Side-chain replacements in a minibinder against a haloacid dehalogenase

The target was a haloacid dehalogenase from Oscillospiraceae, or possibly one domain of it: MKQTIFASDLDNTLIFSYKHALDTDLCVEYLDGKPQGYLPPTAPAMLEELMEKALFIPVTSRSVEQYLRIQFPLRCRPRYGAAANGGILLDGGAVDQVWRQESLELVRPWRQAMEEVLAAMEEQPQAKRFRMVDELFVFAACDGPQEALTLREKLRNRTPLDVEVTGRKVYCFPPSMHKGAAVDRLRARFGAERVICAGDSPIDRPMLERADVAIVPHGQLAQGLPCPERAVCGPGERFYEFVLRQAAARIE

The starting design was a minibinder of 86 residues: QDYELEGFSLDEILEFLFALLSALQSDHSEKDPDGVSPDNYKDLEYQARRVMKHLATTSYPDGEQTHRRELYAFAEDIAAAARALQ

Co-folded model of the target and the binder:
Amino acid sequence: MKQTIFASDLDNTLIFSYKHALDTDLCVEYLDGKPQGYLPPTAPAMLEELMEKALFIPVTSRSVEQYLRIQFPLRCRPRYGAAANGGILLDGGAVDQVWRQESLELVRPWRQAMEEVLAAMEEQPQAKRFRMVDELFVFAACDGPQEALTLREKLRNRTPLDVEVTGRKVYCFPPSMHKGAAVDRLRARFGAERVICAGDSPIDRPMLERADVAIVPHGQLAQGLPCPERAVCGPGERFYEFVLRQAAARIE
Amino acid sequence: QDYELEGFSLDEILEFLFALLSALQSDHSEKDPDGVSPDNYKDLEYQARRVMKHLATTSYPDGEQTHRRELYAFAEDIAAAARALQ
Repeated sequence: MKQTIFASDLDNTLIFSYKHALDTDLCVEYLDGKPQGYLPPTAPAMLEELMEKALFIPVTSRSVEQYLRIQFPLRCRPRYGAAANGGILLDGGAVDQVWRQESLELVRPWRQAMEEVLAAMEEQPQAKRFRMVDELFVFAACDGPQEALTLREKLRNRTPLDVEVTGRKVYCFPPSMHKGAAVDRLRARFGAERVICAGDSPIDRPMLERADVAIVPHGQLAQGLPCPERAVCGPGERFYEFVLRQAAARIE
Repeated sequence: QDYELEGFSLDEILEFLFALLSALQSDHSEKDPDGVSPDNYKDLEYQARRVMKHLATTSYPDGEQTHRRELYAFAEDIAAAARALQ
């Protein structure tokens, strides 16, 4: 494998909702027979070329089940995917048990905090759905971003976990369970000398902070990143296409 | 119900704007897998424009004015994106 990893978020970075799909975009995810996730039409060829020179690894907050719903075209299908915010490494769709056990050890000091947050969510009207995800973090879905932020404010004073909001979703992560730790572990596992990262939201910031190249959709996410090189998408481009073009340009 | 913005720092307002943007982009709704109601996009636009009004009418320290103007522009971009999806 190449000495470079392309570690990228999925949702709103490489794949995007049916809500934003053009007629020419490629559907790669179905839920109950209905189209959900899409790639740009140029992505399979660009990813295939990129994958000849670098190791493409999605790093996503999706659960294992949610990640496996994505059916990349064979020519650009990544061998490895880091689901559950980097806590579960998939190798050809199979869980790497050594990686999983290491993740469980990383979150062990926080297990009681996760159980307490789950119990606390039963008392919160904003938490419409909530569960433990792959034994590694707690998730809640709210009716909207206002409710998610309200739930975050109620929880942040009651738990040592990191409470992150993305849209109407609330994640309660052990401090040891973030995408930056995933990138560090991927570097060590694959002997990578260089990592290119792409992401679109604050949950991606720990990963972007570890990158040699950070690819982001706007300046608000780029601000304060310590990495030596940043690519910021302009207003006239679709971010999902920008990411691949910028990554390819930086892989030899 | 409107999320109360009074007393928020510019960083807390940025967090709200990120939440609005992510909700605008969300692709996982069990309630509406085939589309988002125009009322949902109208609410997201309304909230982004409410942030714009708040940033325009709230006093911030002189050293924060550049950040305030950047957040106003970011909120405006979010409002425009929500409008375009209606």

The binder's first helix supplied much of the starting interface. Its Phe16, Leu20 and Ala23 lay against a patch formed by target Pro145, Gln146, Leu149 and Gly167, and its Glu15 paired with target Arg152. Binder Leu14 and Phe18, with Phe74 from the third helix, covered a second patch at target Pro202, His218 and Gln220. The end of the first helix and the following loop reached a more polar region around target Asn12, Ser17, Lys19 and His20.

All structures and binding effects here were computed, and confirming them would take experiments. Each mutant was built on the best design so far, the working design, and compared with it.

In the Phe18→Ile + Pro33→Gln mutant, predicted recognition of the target was poorer than in the starting design. The Phe18 ring had spanned target Pro202, His218 and Gln220, whereas the shorter isoleucine reached only Pro202. In the binder's loop, Pro33 had no lasting partner, and glutamine merely grazed target Leu31. Either reduced packing or a looser loop could have been responsible, and neither replacement was kept.

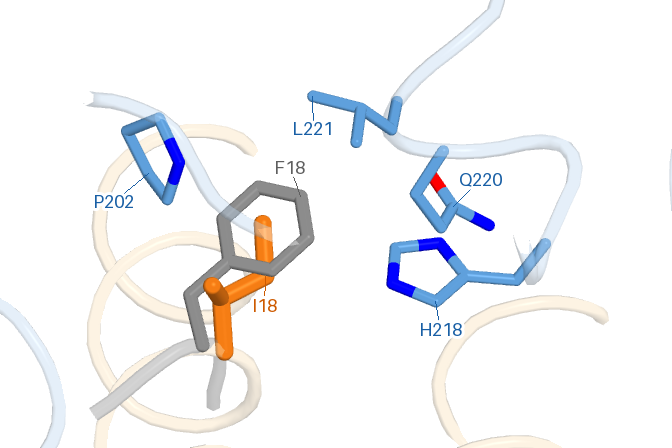
Phe18→Ile is shown with the old side chain in gray, the new one in orange, and target Pro202, His218, Gln220 and Leu221 in blue. The close-ups each come from a single predicted structure, whose polar contacts are dashed; the text goes by what most predictions agree on, which may be fewer bonds.

Against the target, the Gln25→Thr + Arg50→Pro form was predicted to perform far worse than the working design. Binder Gln25 had rested on target Asn12, and Arg50 had only brushed target Gln146. The mutant could not be placed reliably on the target, so its contacts were unknown. Proline lacks the backbone NH that a helix needs and may have disrupted the second helix, although its effect was not separated from that of the threonine.

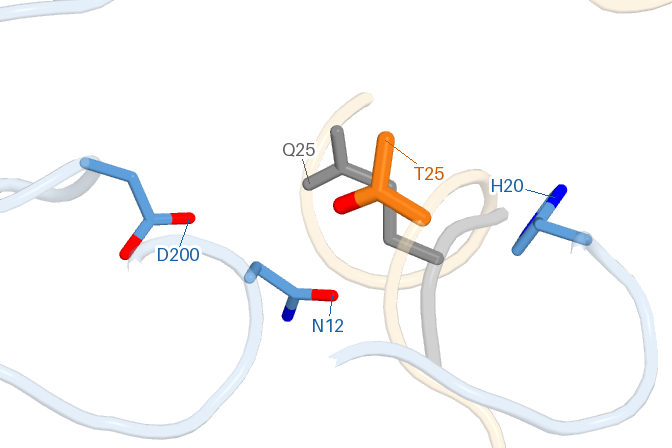
Gln25→Thr is shown with target Asn12, His20 and Asp200.

Next to the working design, the Asp27→Ser mutant was predicted to bind the target better. In the loop after the first helix, Asp27 had leaned on target Ser17 and formed a salt bridge with target Arg62, but it also sat close to the target's acidic Asp11 and Glu29. Serine gave up the salt bridge and hydrogen-bonded to Ser17. With the loop in this arrangement, relief from repulsion apparently outweighed the lost ion pair. The replacement was carried forward.

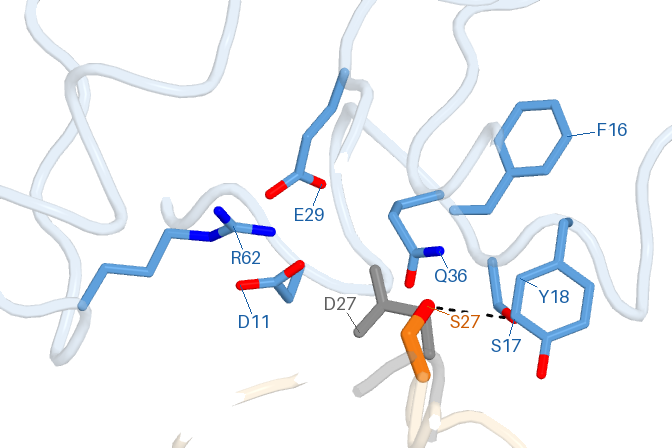
Asp27→Ser is shown among target residues including Asp11, Ser17, Glu29 and Arg62.

For the Leu14→Thr + Gln25→Tyr mutant, computed binding was far weaker than that of the working design. Leu14 had packed against target Gln220, which the smaller threonine hardly reached. Tyr25 lay on target His20, where glutamine had used Asn12. Binder Val36 also lost its packing against target Lys128, Arg129 and Cys142, while binder Glu70 gained a hydrogen bond to target Gln223. The disturbance thus seemed to spread from the first helix into the loop, though neither replacement could be singled out.

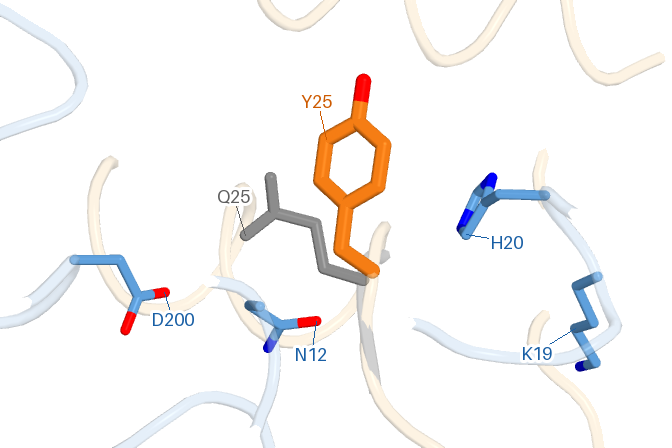
Gln25→Tyr is shown with target Asn12, Lys19, His20 and Asp200.

In the mutant carrying Phe18→Ile alone, predicted recognition was about equal to that of the working design. This time isoleucine held both target Pro202 and His218, giving up only Gln220. Binder Tyr41 gained a hydrogen bond to target Lys19, and binder Tyr3 lost a backbone hydrogen bond to target Gln146. A smaller hydrophobic side chain therefore seemed tolerable in this background, but it offered no advantage and Phe18 stayed.

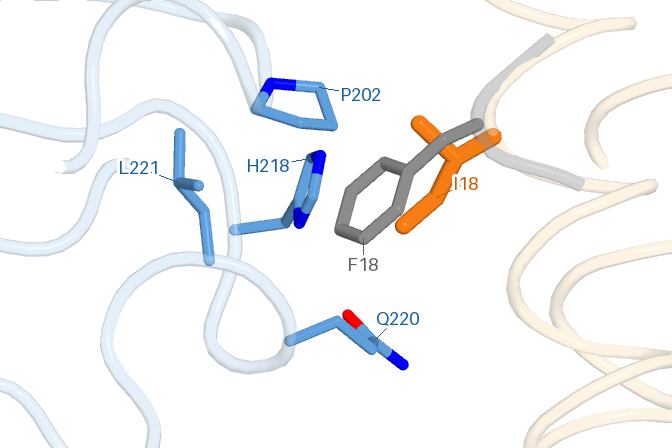
Phe18→Ile is shown beside target Pro202, His218, Gln220 and Leu221.

The Tyr41→Thr + Phe74→Tyr form was predicted to perform worse against the target than the working design. On the second helix, Tyr41 had lain against target Lys19, and threonine found no steady partner. Tyr74 preserved the ring's packing on target His218 and Gln220 and added a hydrogen bond to His218. In the binder's loop, Asp32 gained a backbone hydrogen bond to target Arg129, but Val36 came away from target Lys128, Arg129 and Asp143. The losses at positions 41 and 36 were plausible causes, leaving the merit of Tyr74 itself unsettled.

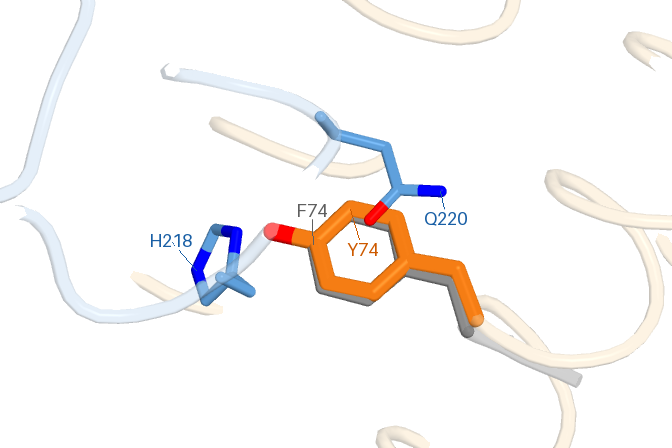
Phe74→Tyr is shown with target His218 and Gln220.

Compared with the working design, the Gln25→Lys mutant was expected to bind about equally well. Lysine kept the packing against target Asn12 and added a salt bridge to target Asp200, while the neighbouring binder Ser26 lost its backbone hydrogen bond to target Lys19. The two changes may have cancelled, or the ion pair may have repaid little more than the cost of shedding water. The replacement was not retained.

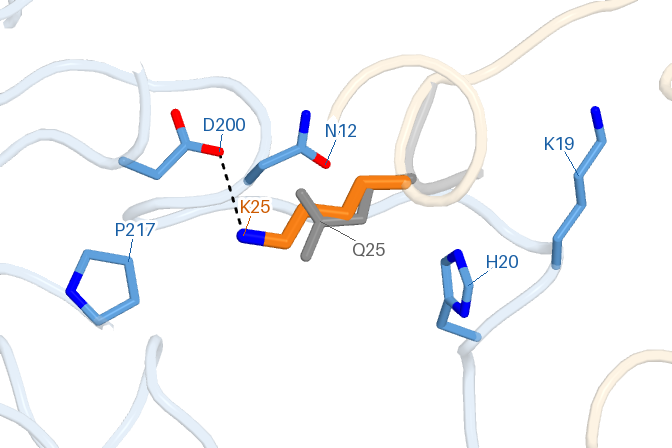
Gln25→Lys is shown with target Asn12, Lys19, His20, Asp200 and Pro217.

With Ala19→Leu, modelled binding was far weaker than that of the working design. From the first helix, Ala19 had lightly touched target Pro145, Leu149, Val165 and Gly167. Leucine pressed against target Leu149, Val165, Thr166 and Gly167, and binder Ser22 gained a hydrogen bond to Thr166, although binder Val36 left target Asp143. The contacts alone did not explain so large a drop. My reading was that the helix sat too close to the target here to accommodate a leucine, so the added contact reflected crowding.

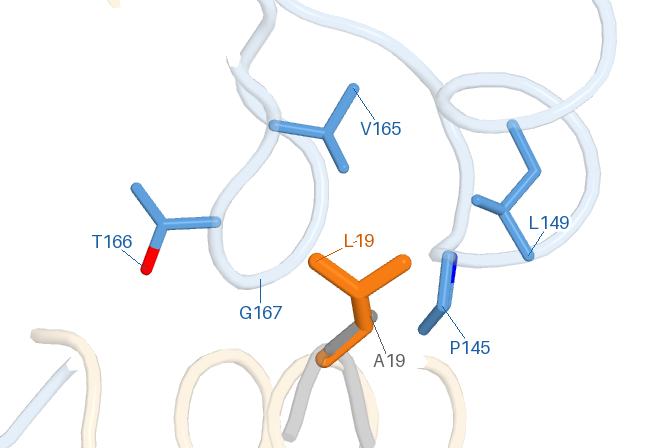
Ala19→Leu is shown with target Pro145, Leu149, Val165, Thr166 and Gly167.

In the Leu24→Val + Ser27→Asp mutant, predicted recognition was improved over the working design. Near the end of the first helix, Leu24 had made backbone hydrogen bonds to target Lys19 and His20, whereas valine only skimmed His20. The restored Asp27 exchanged serine's hydrogen bond for packing on target Ser17 and Tyr18, now without its earlier close approach to the target's acidic residues. Binder Tyr41 gained a hydrogen bond to target Lys19, while binder Tyr3 and Val36 lost contacts with target Gln146 and Asp143, respectively.

Valine may have let the loop settle where aspartate was less strongly repelled, which would reconcile this result with the earlier gain from serine, but it was never tested alone. Both replacements entered the working design.

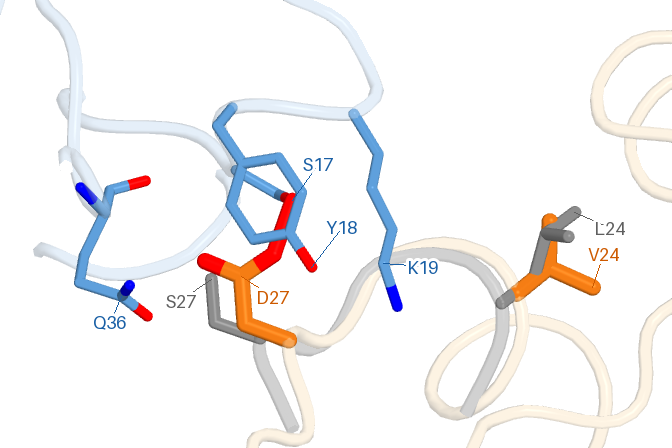
Leu24→Val and Ser27→Asp are shown with target Ser17, Tyr18, Lys19 and Gln36.

Against the target, the Pro33→Gln + Pro38→Gln form was computed to perform worse than the working design. By now binder Pro33 made a backbone hydrogen bond to target Arg129, and glutamine lost it. Position 38 merely traded a glancing contact with target Arg168 for one with Lys19. In the same loop, His28 let go of Arg168, and Asp27 left target Tyr18 and came near the like charge of target Asp11. Proline restricts the backbone, so one or both prolines may have helped hold the loop in shape.

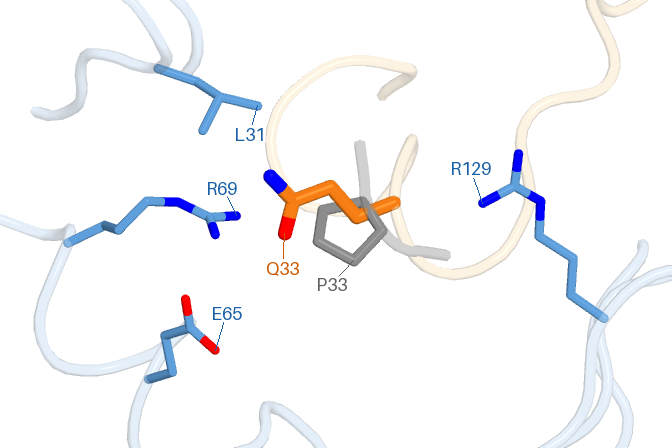
Pro33→Gln is shown with target Leu31, Glu65, Arg69 and Arg129.

Next to the working design, the Gln25→Val + Leu71→Phe mutant was predicted to bind about as well. Val25 stayed against target Asn12 and added a backbone hydrogen bond to target His20. On the third helix, Phe71 packed against target Gln220, which leucine had scarcely reached. Binder Ser26 and His67 also gained hydrogen bonds to target Asn12 and Gln223, respectively. Why these additions brought no clear benefit was not apparent, and the pair was set aside.

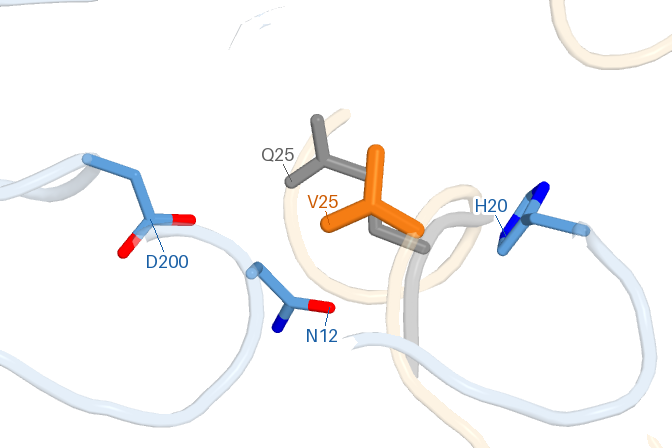
Gln25→Val is shown with target Asn12, His20 and Asp200.

For the Gln1→Gly + Phe18→Ile mutant, predicted binding was far weaker than that of the working design. The binder's terminal Gln1 had no stable contact at this stage, and glycine just brushed target Gln146. Ile18 kept target Pro202 but lost His218 and Gln220. In the loop, binder His28 lost its hydrogen bond to target Arg168, and binder Asp32 and Val36 came off target Leu31 and Cys142. Isoleucine had thus missed His218 in both unfavorable mutants and kept it in the neutral one. That was suggestive, but the accompanying replacements and backgrounds differed too.

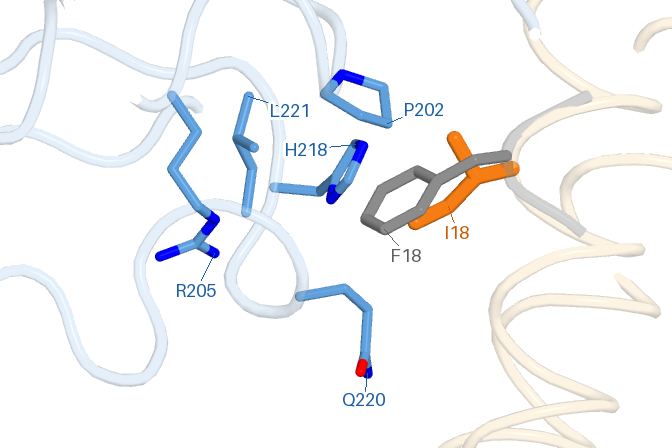
Phe18→Ile is shown with target Pro202, Arg205, His218, Gln220 and Leu221.

In the Tyr41→Trp + Phe74→Asn mutant, modelled recognition was far poorer than in the working design. Tryptophan still lay against target Lys19 but lacked tyrosine's hydrogen bond to it. The small, polar Asn74 lost target His218 and hardly met Gln220. In the binder's loop, Asp27 left target Tyr18, and His28 abandoned target Arg168 for a hydrogen bond to Asp11. Removing the ring at position 74 probably mattered, although its share of the loss was not isolated.

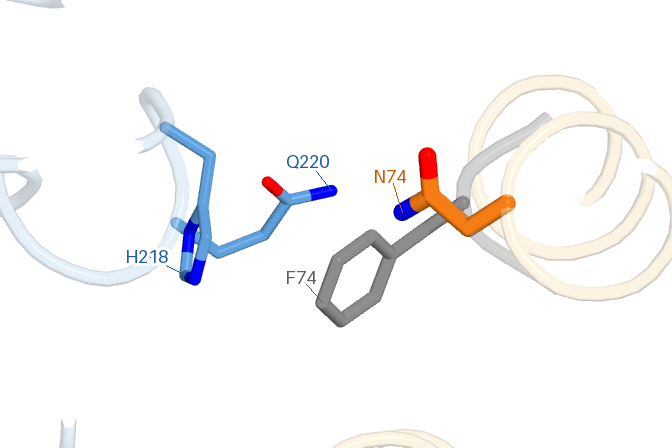
Phe74→Asn is shown with target His218 and Gln220.

The Leu21→Ile form was expected to perform worse against the target than the working design. Leu21, in the first helix, had only a faint contact with target His218, and isoleucine had no steady one. The larger changes came in the binder's loop, where His28 lost target Arg168 and Asp27 shifted from target Tyr18 toward Asp11. Isoleucine branches closer to the backbone than leucine, so it may have altered the packing of the helix and displaced the loop beyond it.

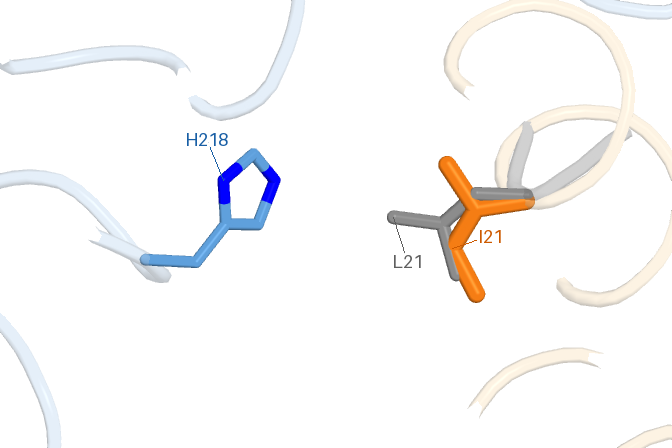
Leu21→Ile is shown with target His218.

Compared with the working design, the Phe8→Arg + Asp39→Pro mutant was predicted to bind the target better. Phe8, in the loop before the first helix, had no consistent partner, whereas arginine formed a salt bridge with target Glu153. Just before the second helix, Pro39 gave up aspartate's salt bridges to target Lys19 and Arg168 and packed against Arg168 instead. Binder His28 moved from Arg168 to target Lys169, binder Gln1 and Asp32 gained hydrogen bonds to target Gln146 and Gln66, and binder Val36 left target Arg129. The new ion pair, a stiffer loop or both could have supplied the gain, and both replacements were kept.

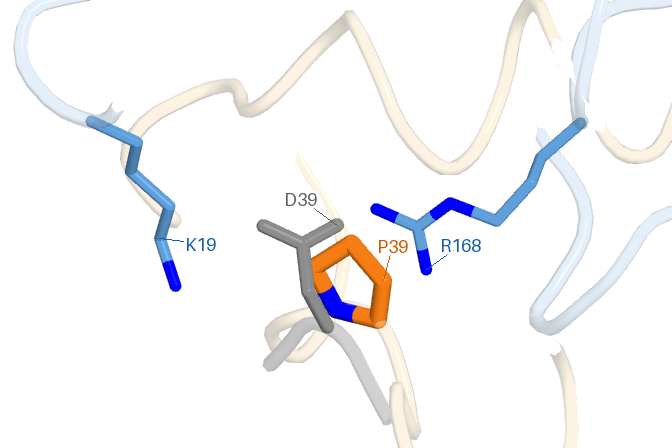
Asp39→Pro is shown with target Lys19 and Arg168.

That mutant was the best design overall, with a confidently modelled interface and far better predicted binding than the start. It carried Phe8→Arg + Leu24→Val + Asp39→Pro, position 27 having returned to aspartate.

Its sequence was: QDYELEGRSLDEILEFLFALLSAVQSDHSEKDPDGVSPPNYKDLEYQARRVMKHLATTSYPDGEQTHRRELYAFAEDIAAAARALQ

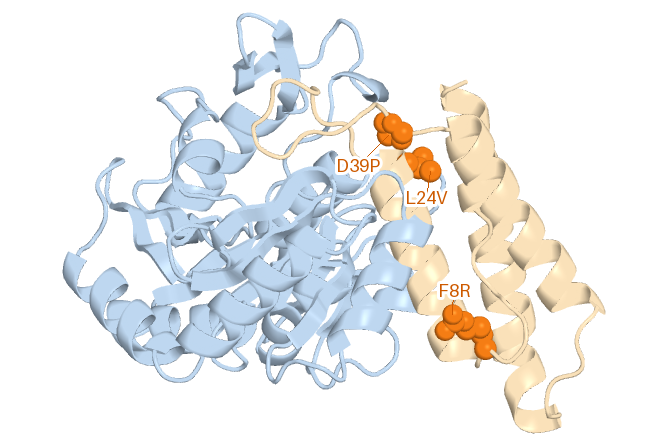
The whole final complex is shown with the target in pale blue, the binder in pale orange, and the side chains that differ from the start as orange spheres.

Taken together, the predictions favored a binder with hydrophobic side chains over two target patches. Binder Phe16, Leu20, Ala23 and Leu44 covered the region of target Pro145 and Leu149, though they were never varied, and nearby position 19 did much better as alanine than as leucine. Binder Leu14, Phe18 and Phe74 covered target Pro202, His218 and Gln220, where large nonpolar side chains looked safest, even though isoleucine at 18 was tolerated once.

Around these patches, the favored design paired Glu15 and Arg8 with target Arg152 and Glu153, and kept Tyr41 for both packing and hydrogen bonding to target Lys19. It had valine at 24 and prolines at 33, 38 and 39, with the long loop laid against target Lys128, Arg129 and Arg168. Binder position 25 accepted glutamine, lysine or, alongside a second replacement, valine, while the preference at 27 seemed to depend on its surroundings. The predictions argued against bulk at 19 and isoleucine at 21. More tentatively, they disfavored proline within the second helix, small polar residues at 14 or 74, removal of the loop prolines, and any shift that brought binder Asp27 close to target Asp11.